Scientist: A histidine sits beside a patch of small alanines on a helix of our target, UPF0102 protein OSCT_0607 from Chloroflexota.

The target is: MPSPRRSLGDFGEAAAHAYLLRQGYRILARNWRCSRGELDLVAQDGDQIVFVEVRTRRSSGPISPEESITPTKRQRLLRLAMIYLDQSDLPSTSACRIDLIAVEVDRQGRVARLDHLISAVEEE

The starting nanobody is: QVQLQESGGGLVQPGGSLRLSCAASGFTSSVLLMGWVRQAPGEGREWVSAIIVETDIPYYADSVKGRFTIARDNVKNTLYLLMDSLKSDDTAVYYCARLDVDPNRGFNFKFYWGQGTQVTVSS

Folding the sequences together gives this model.
Amino acid sequence: MPSPRRSLGDFGEAAAHAYLLRQGYRILARNWRCSRGELDLVAQDGDQIVFVEVRTRRSSGPISPEESITPTKRQRLLRLAMIYLDQSDLPSTSACRIDLIAVEVDRQGRVARLDHLISAVEEE
Amino acid sequence: QVQLQESGGGLVQPGGSLRLSCAASGFTSSVLLMGWVRQAPGEGREWVSAIIVETDIPYYADSVKGRFTIARDNVKNTLYLLMDSLKSDDTAVYYCARLDVDPNRGFNFKFYWGQGTQVTVSS
């Protein structure tokens, strides 16, 4: 059964999708899935393939509006990105990056904030 | 001044169909997304469906996928939700929602709700 958090996350992904289109990105895939996991959005920014992680949070909670992607999550996203490129017949040398879009919503489901963090991965 | 007005709710038996409508008026800002949110008695609000206005690409919650269809009539400035194969779990107040962009330095959303329309599915 769907839960309020899951329905809120689906709305956050729709908002992120609309935001990216407004910023001039092309959307290549949404909710792309394979046996190893899923990618929220795959977009194109010029020549770059952009893997977009979408996080949706309630603005009234004790949370930061944006959080860095942990090393563990980063590794999982990078593996999923490689699988995506392979299955889409894109070169493994394709220019790509991982972005984070943080969507904050109030208790009524209204969007209070949207932050787009370009290349939002921790450096080694 | 800006207004979202839902209609088309009612009482229906399980397996039945309804079409919700949402008329929008008075808007001058750029719309990004329109959609439907529902609230069942004693529960939080659940996003049901949304449509990306620029491309008409739809999003559906898993609970309604394959049974509900979202559509727009650009000429009449009207949003629809076609609900088929209704279940008792679909009983809720359904709200039309509209997400606009506020043109300033940051990316800011403006969000609008309608008054809601009741859908009741019972045998």

How do they meet?

Colleague: Numbering each chain sequentially, binder Tyr59 hydrogen-bonds to that histidine, target His17, while binder Leu33 covers target Phe11, Ala14 and Ala15. CDR3 reaches a nearby loop and strand. All structures and outcomes here come from computed predictions of the interface, with nothing measured in a lab.

Scientist: What does S30N+I52V do?

Colleague: It scores about level with the start, which remains the running best. In CDR1, Asn30 hydrogen-bonds to target Arg22, which serine only grazes. In CDR2, the smaller Val52 keeps isoleucine's packing against target His17 and Ala18.

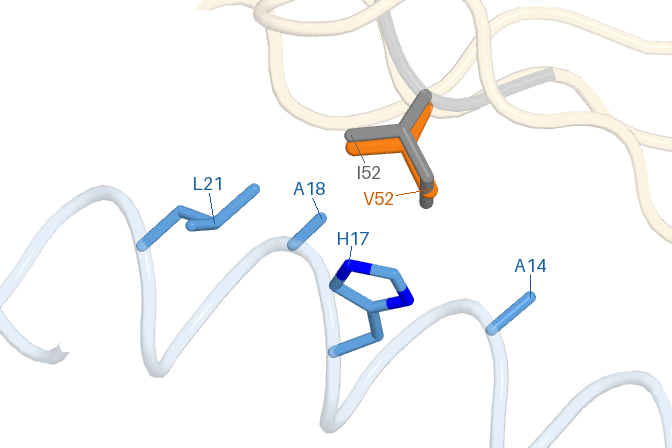
I52V is shown with the old side chain gray, the new one orange, and target Ala14, His17, Ala18 and Leu21 blue. Each close-up shows one of several predicted models, with close polar atoms joined by dashes; the text follows the consensus of the predictions, so the two can differ.

Scientist: And E54L+F109L?

Colleague: This mutant scores above the start and becomes the running best. CDR2's Leu54 rests on target Leu21, a nonpolar partner that glutamate hardly reaches. In CDR3, Leu109 trades phenylalanine's contact with target Leu114 for Val111 and Arg113. Either change could be responsible.

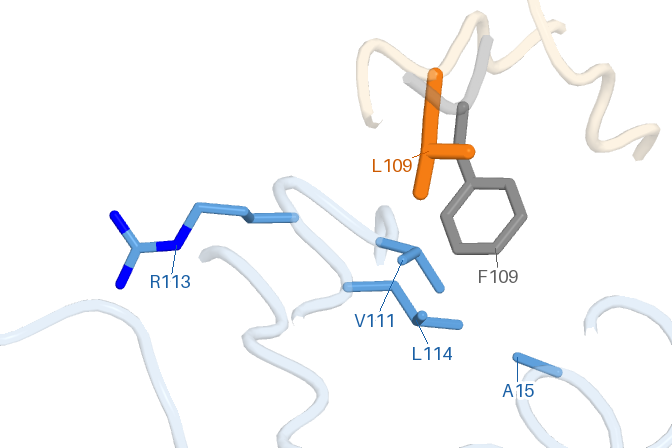
F109L is shown with target Val111, Arg113 and Leu114.

Scientist: What about I52V+I57T+F111M?

Colleague: It scores above the running best, and all three changes carry forward. Binder Val52 and Thr57 keep their predecessors' contacts around target His17. In CDR3, Met111 retains phenylalanine's packing on target Arg110 and adds Val111, perhaps because a flexible chain fits that loop better.

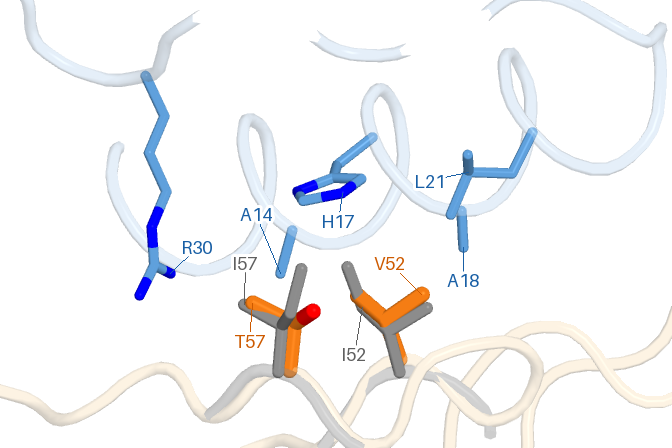
I52V+I57T is shown with target His17, Ala18 and Arg30.

Scientist: How does L33I+Y59V fare?

Colleague: Far below the running best, with no reliable placement predicted. Beforehand, binder Leu33 covers the target's alanine patch, and binder Tyr59 spans target Glu13, Ala14, His17 and Arg30. Valine lacks tyrosine's reach and hydrogen-bonding hydroxyl, a plausible cost, though isoleucine's different branching may also matter.

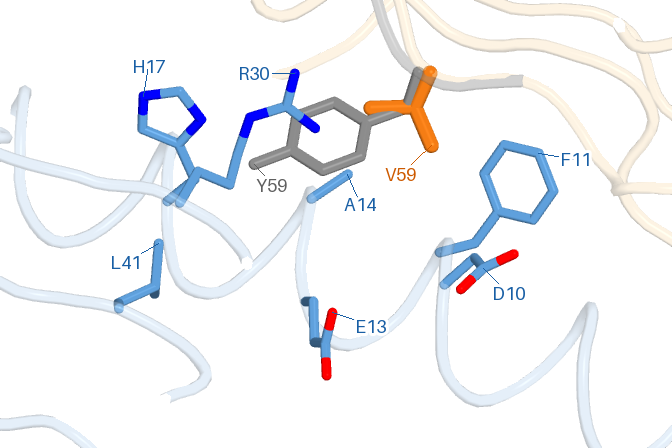
Y59V is shown with target Glu13, Ala14, His17 and Arg30.

Scientist: And F107G+M111E?

Colleague: That scores above the running best and replaces it. Binder Phe107 only brushes target Leu114, whereas Gly107 forms a backbone hydrogen bond with it. Binder Leu109 pairs likewise with target Ala112, suggesting that CDR3 settles along the strand's edge. Glu111 exchanges methionine's packing on target Val111 for a hydrogen bond to its backbone, and also touches target Phe11.

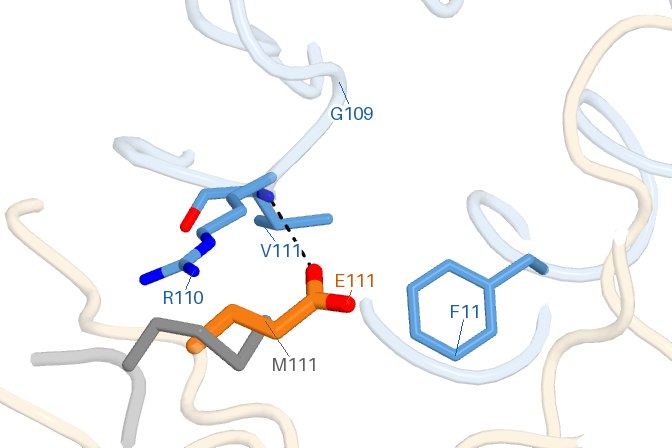
M111E is shown with target Phe11, Arg110 and Val111.

Scientist: What happens with S30N+N108T?

Colleague: It roughly ties the running best and is set aside. Binder Asn30 again gains a hydrogen bond to target Arg22, while Thr108, like the asparagine it replaces, only skims target Ala112 and Arg113.

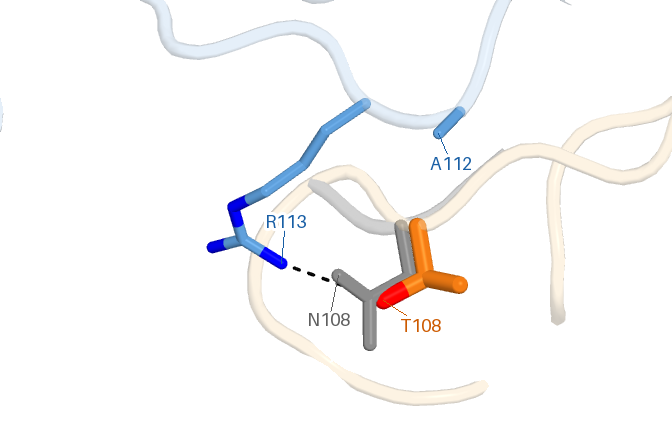
N108T is shown with target Ala112 and Arg113.

Scientist: How about L54W+E111Y?

Colleague: The pair scores far below the running best. Binder Trp54 still meets target Leu21, but Tyr111 loses glutamate's hydrogen bond to the target backbone. Binder Leu32 and Leu33 also lose target Ala18, so the larger rings may disturb the fit against the helix.

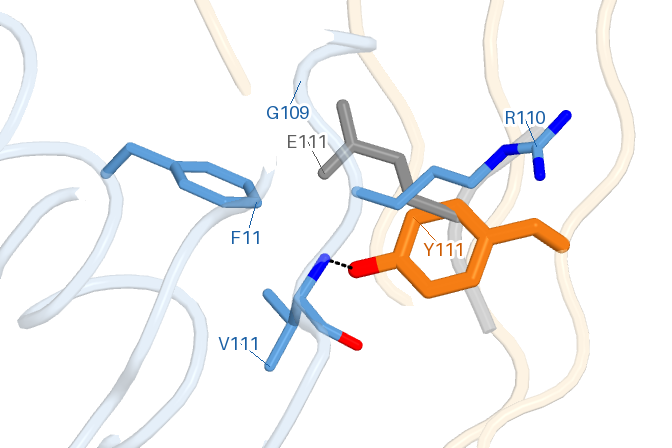
E111Y is shown with target Phe11, Arg110 and Val111.

Scientist: And S29E+G107I+E111L?

Colleague: It scores below the running best. Binder position 29 keeps its backbone hydrogen bond to target Arg22, but Ile107 loses the one to target Leu114. Leu111 leaves glutamate's partners for target Gly109, and the binder shifts. Losing the hydrogen bonds that align CDR3 may explain this.

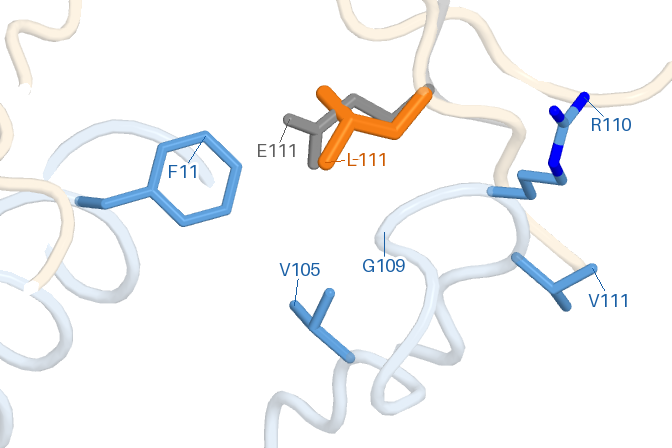
E111L is shown with target Phe11, Gly109, Arg110 and Val111.

Scientist: What does T55D+G106P give?

Colleague: A mutant scoring above the running best, so both changes stay. Binder Asp55 keeps threonine's contact with target Leu21 and adds a hydrogen bond to His17, whose ring can donate to a carboxylate. Pro106 grazes target Arg113, where glycine has no steady contact, and might also stiffen CDR3.

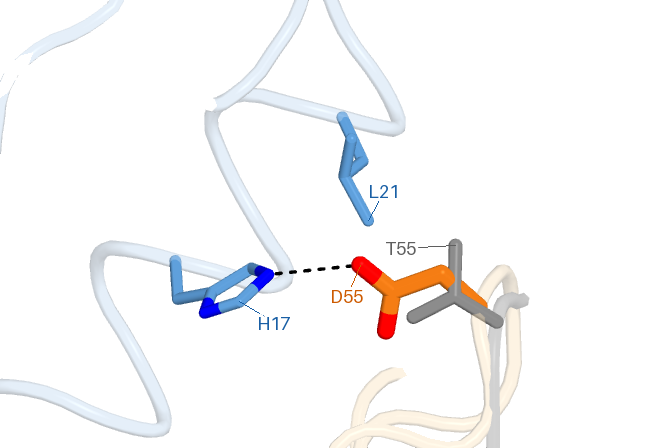
T55D is shown with target His17 and Leu21.

Scientist: And S30N+L54R?

Colleague: It scores about even with the running best, which stands. Like leucine, binder Arg54 lies against target Leu21 and Arg22, but it brings positive charges close together. Binder Asn30 adds its hydrogen bond to that same arginine, without a net gain.

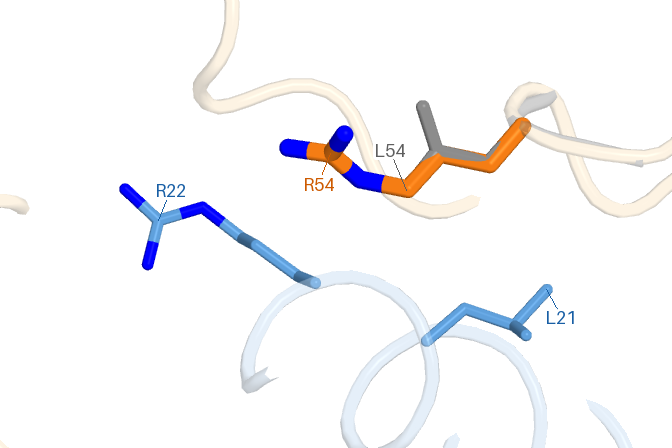
L54R is shown with target Leu21 and Arg22.

Scientist: What about T57W+G107Q?

Colleague: Roughly level, so neither is kept. Binder Trp57 retains threonine's contacts with target His17 and Arg30, although neighboring Pro58 loses its backbone hydrogen bond to the latter. Gln107 preserves the backbone pairing with target Leu114 and hydrogen-bonds to Arg113, so that pairing does not require glycine.

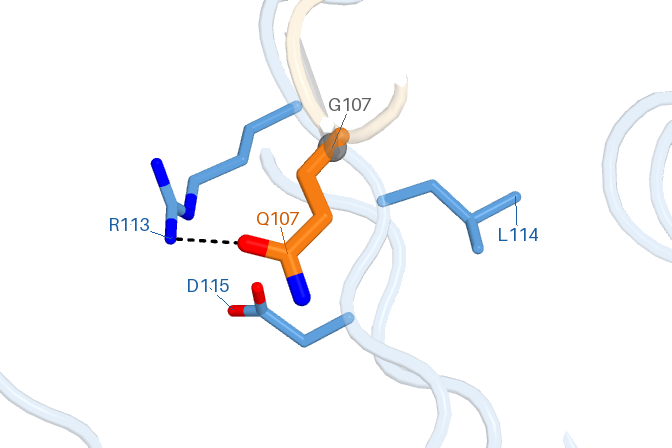
G107Q is shown with target Arg113, Leu114 and Asp115.

Scientist: How does S30N+N108T do on the current running best?

Colleague: Again it scores about level and is dropped. Binder Asn30 gains its hydrogen bond to target Arg22, while Thr108 gives up one that asparagine now makes to target Arg113. These may cancel, or both may matter little.

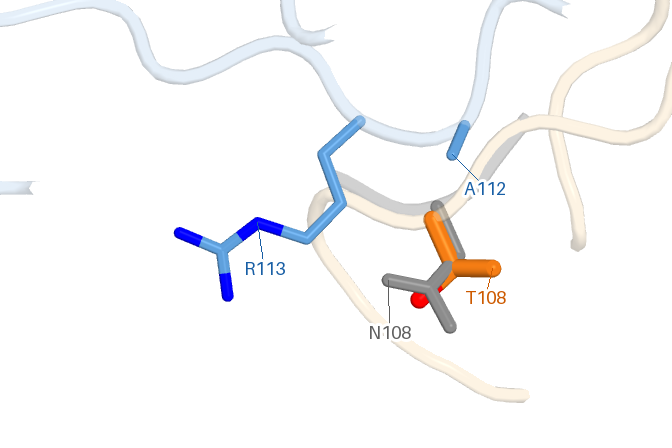
N108T is shown beside target Ala112 and Arg113.

Scientist: And L54W+D55Y+G107Y?

Colleague: This lands far below the running best, and its position on the target is uncertain. Large aromatics replace binder Leu54 on target Leu21, Asp55 at target His17, and Gly107 beside target Leu114. Crowding is plausible, but there are no dependable new contacts to show it.

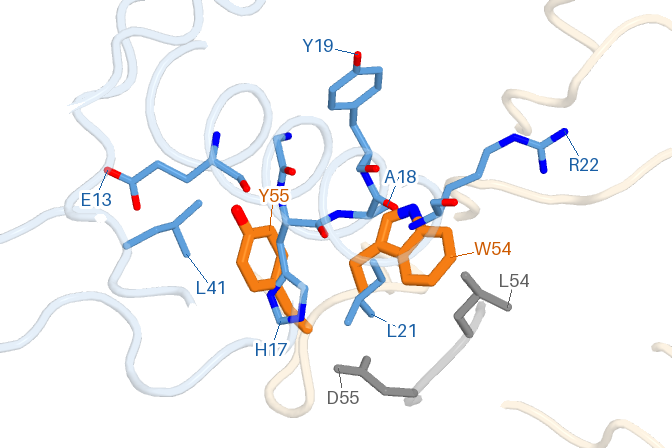
L54W+D55Y is laid onto the earlier design's pose, with target His17, Ala18, Leu21 and Arg22.

Scientist: What comes of V52A+D55N+N108Y?

Colleague: It scores far below the running best. Binder Ala52 loses valine's packing on target His17 and Ala18, and Asn55 loses aspartate's hydrogen bond to that histidine. Tyr108 leans on target Arg113 instead of hydrogen-bonding. A looser fit around the histidine is a possible cause, though no change is isolated.

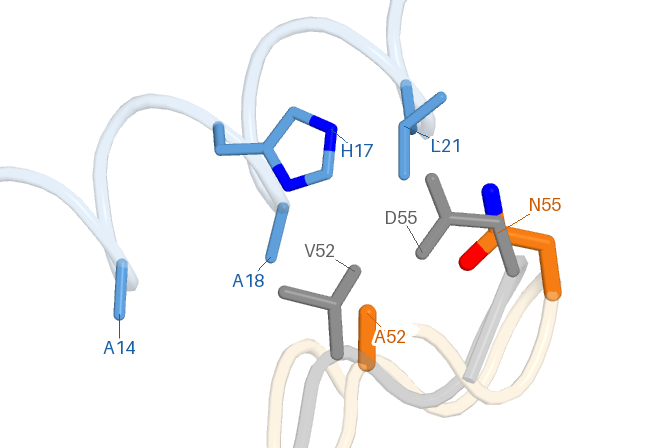
V52A+D55N is shown with target His17, Ala18 and Leu21.

Scientist: How about S29D+S30N+E111M?

Colleague: It scores on a par with the running best, which stays. Binder Asp29 keeps the backbone hydrogen bond to target Arg22, and Asn30 adds its own. Met111 still contacts target Arg110 but lacks glutamate's hydrogen bond, which therefore seems dispensable in this combination.

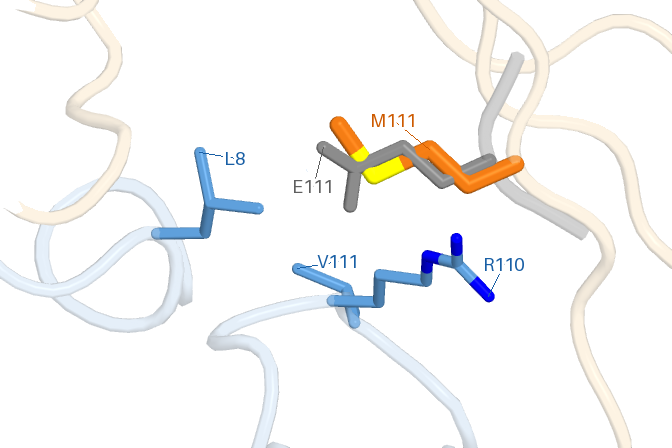
E111M is shown with target Leu8, Arg110 and Val111.

Scientist: And L32I+P106R?

Colleague: The score is about unchanged, and neither carries forward. Binder Ile32 adds target Tyr19 to leucine's contacts with Ala18 and Arg22. Arg106, like proline, only brushes the target. Some packing disappears elsewhere, including binder Leu33 against target Ala15.

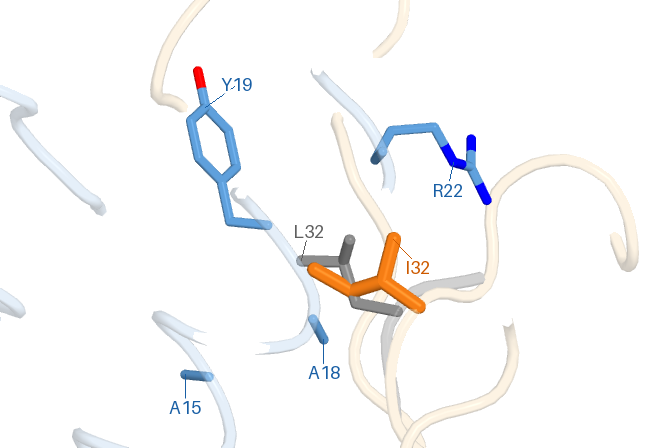
L32I is shown with target Ala15, Ala18, Tyr19 and Arg22.

Scientist: Which design is best overall?

Colleague: The one carrying I52V+E54L+T55D+I57T+G106P+F107G+F109L+F111E. It scores far above the start, with a confidently predicted interface.

Its sequence is: QVQLQESGGGLVQPGGSLRLSCAASGFTSSVLLMGWVRQAPGEGREWVSAIVVLDDTPYYADSVKGRFTIARDNVKNTLYLLMDSLKSDDTAVYYCARLDVDPNRPGNLKEYWGQGTQVTVSS

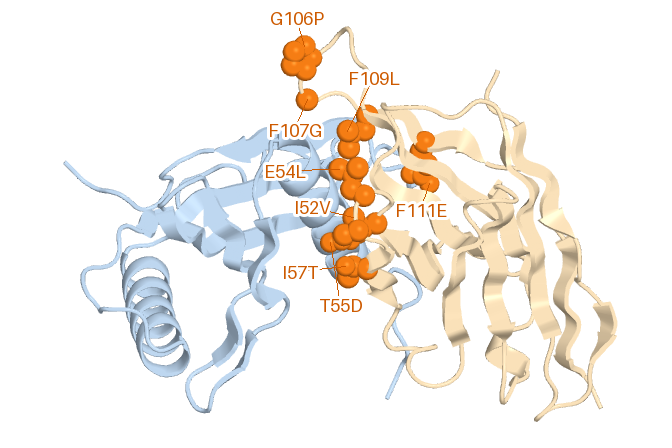
The whole final complex is shown with the target pale blue, the binder pale orange, and side chains differing from the start as orange spheres.

Scientist: So what does this target want from a binder?

Colleague: The predictions favor nonpolar packing along the helix, from binder Leu32, Leu33, Val52 and Leu54, with Asp55 and Tyr59 hydrogen-bonding to target His17. Along the strand, they favor backbone pairing from binder positions 107 and 109, with glycine or glutamine at the former and leucine at the latter. Flexible glutamate or methionine suits binder position 111.

Because the changes come in groups, the warnings are inferences. Avoid shrinking binder Val52 or Tyr59, replacing Asp55, or placing tryptophan at 54, isoleucine or aromatics at 107, and tyrosine or leucine at 111. An extra hydrogen bond from binder position 30 to target Arg22 brings no evident predicted benefit.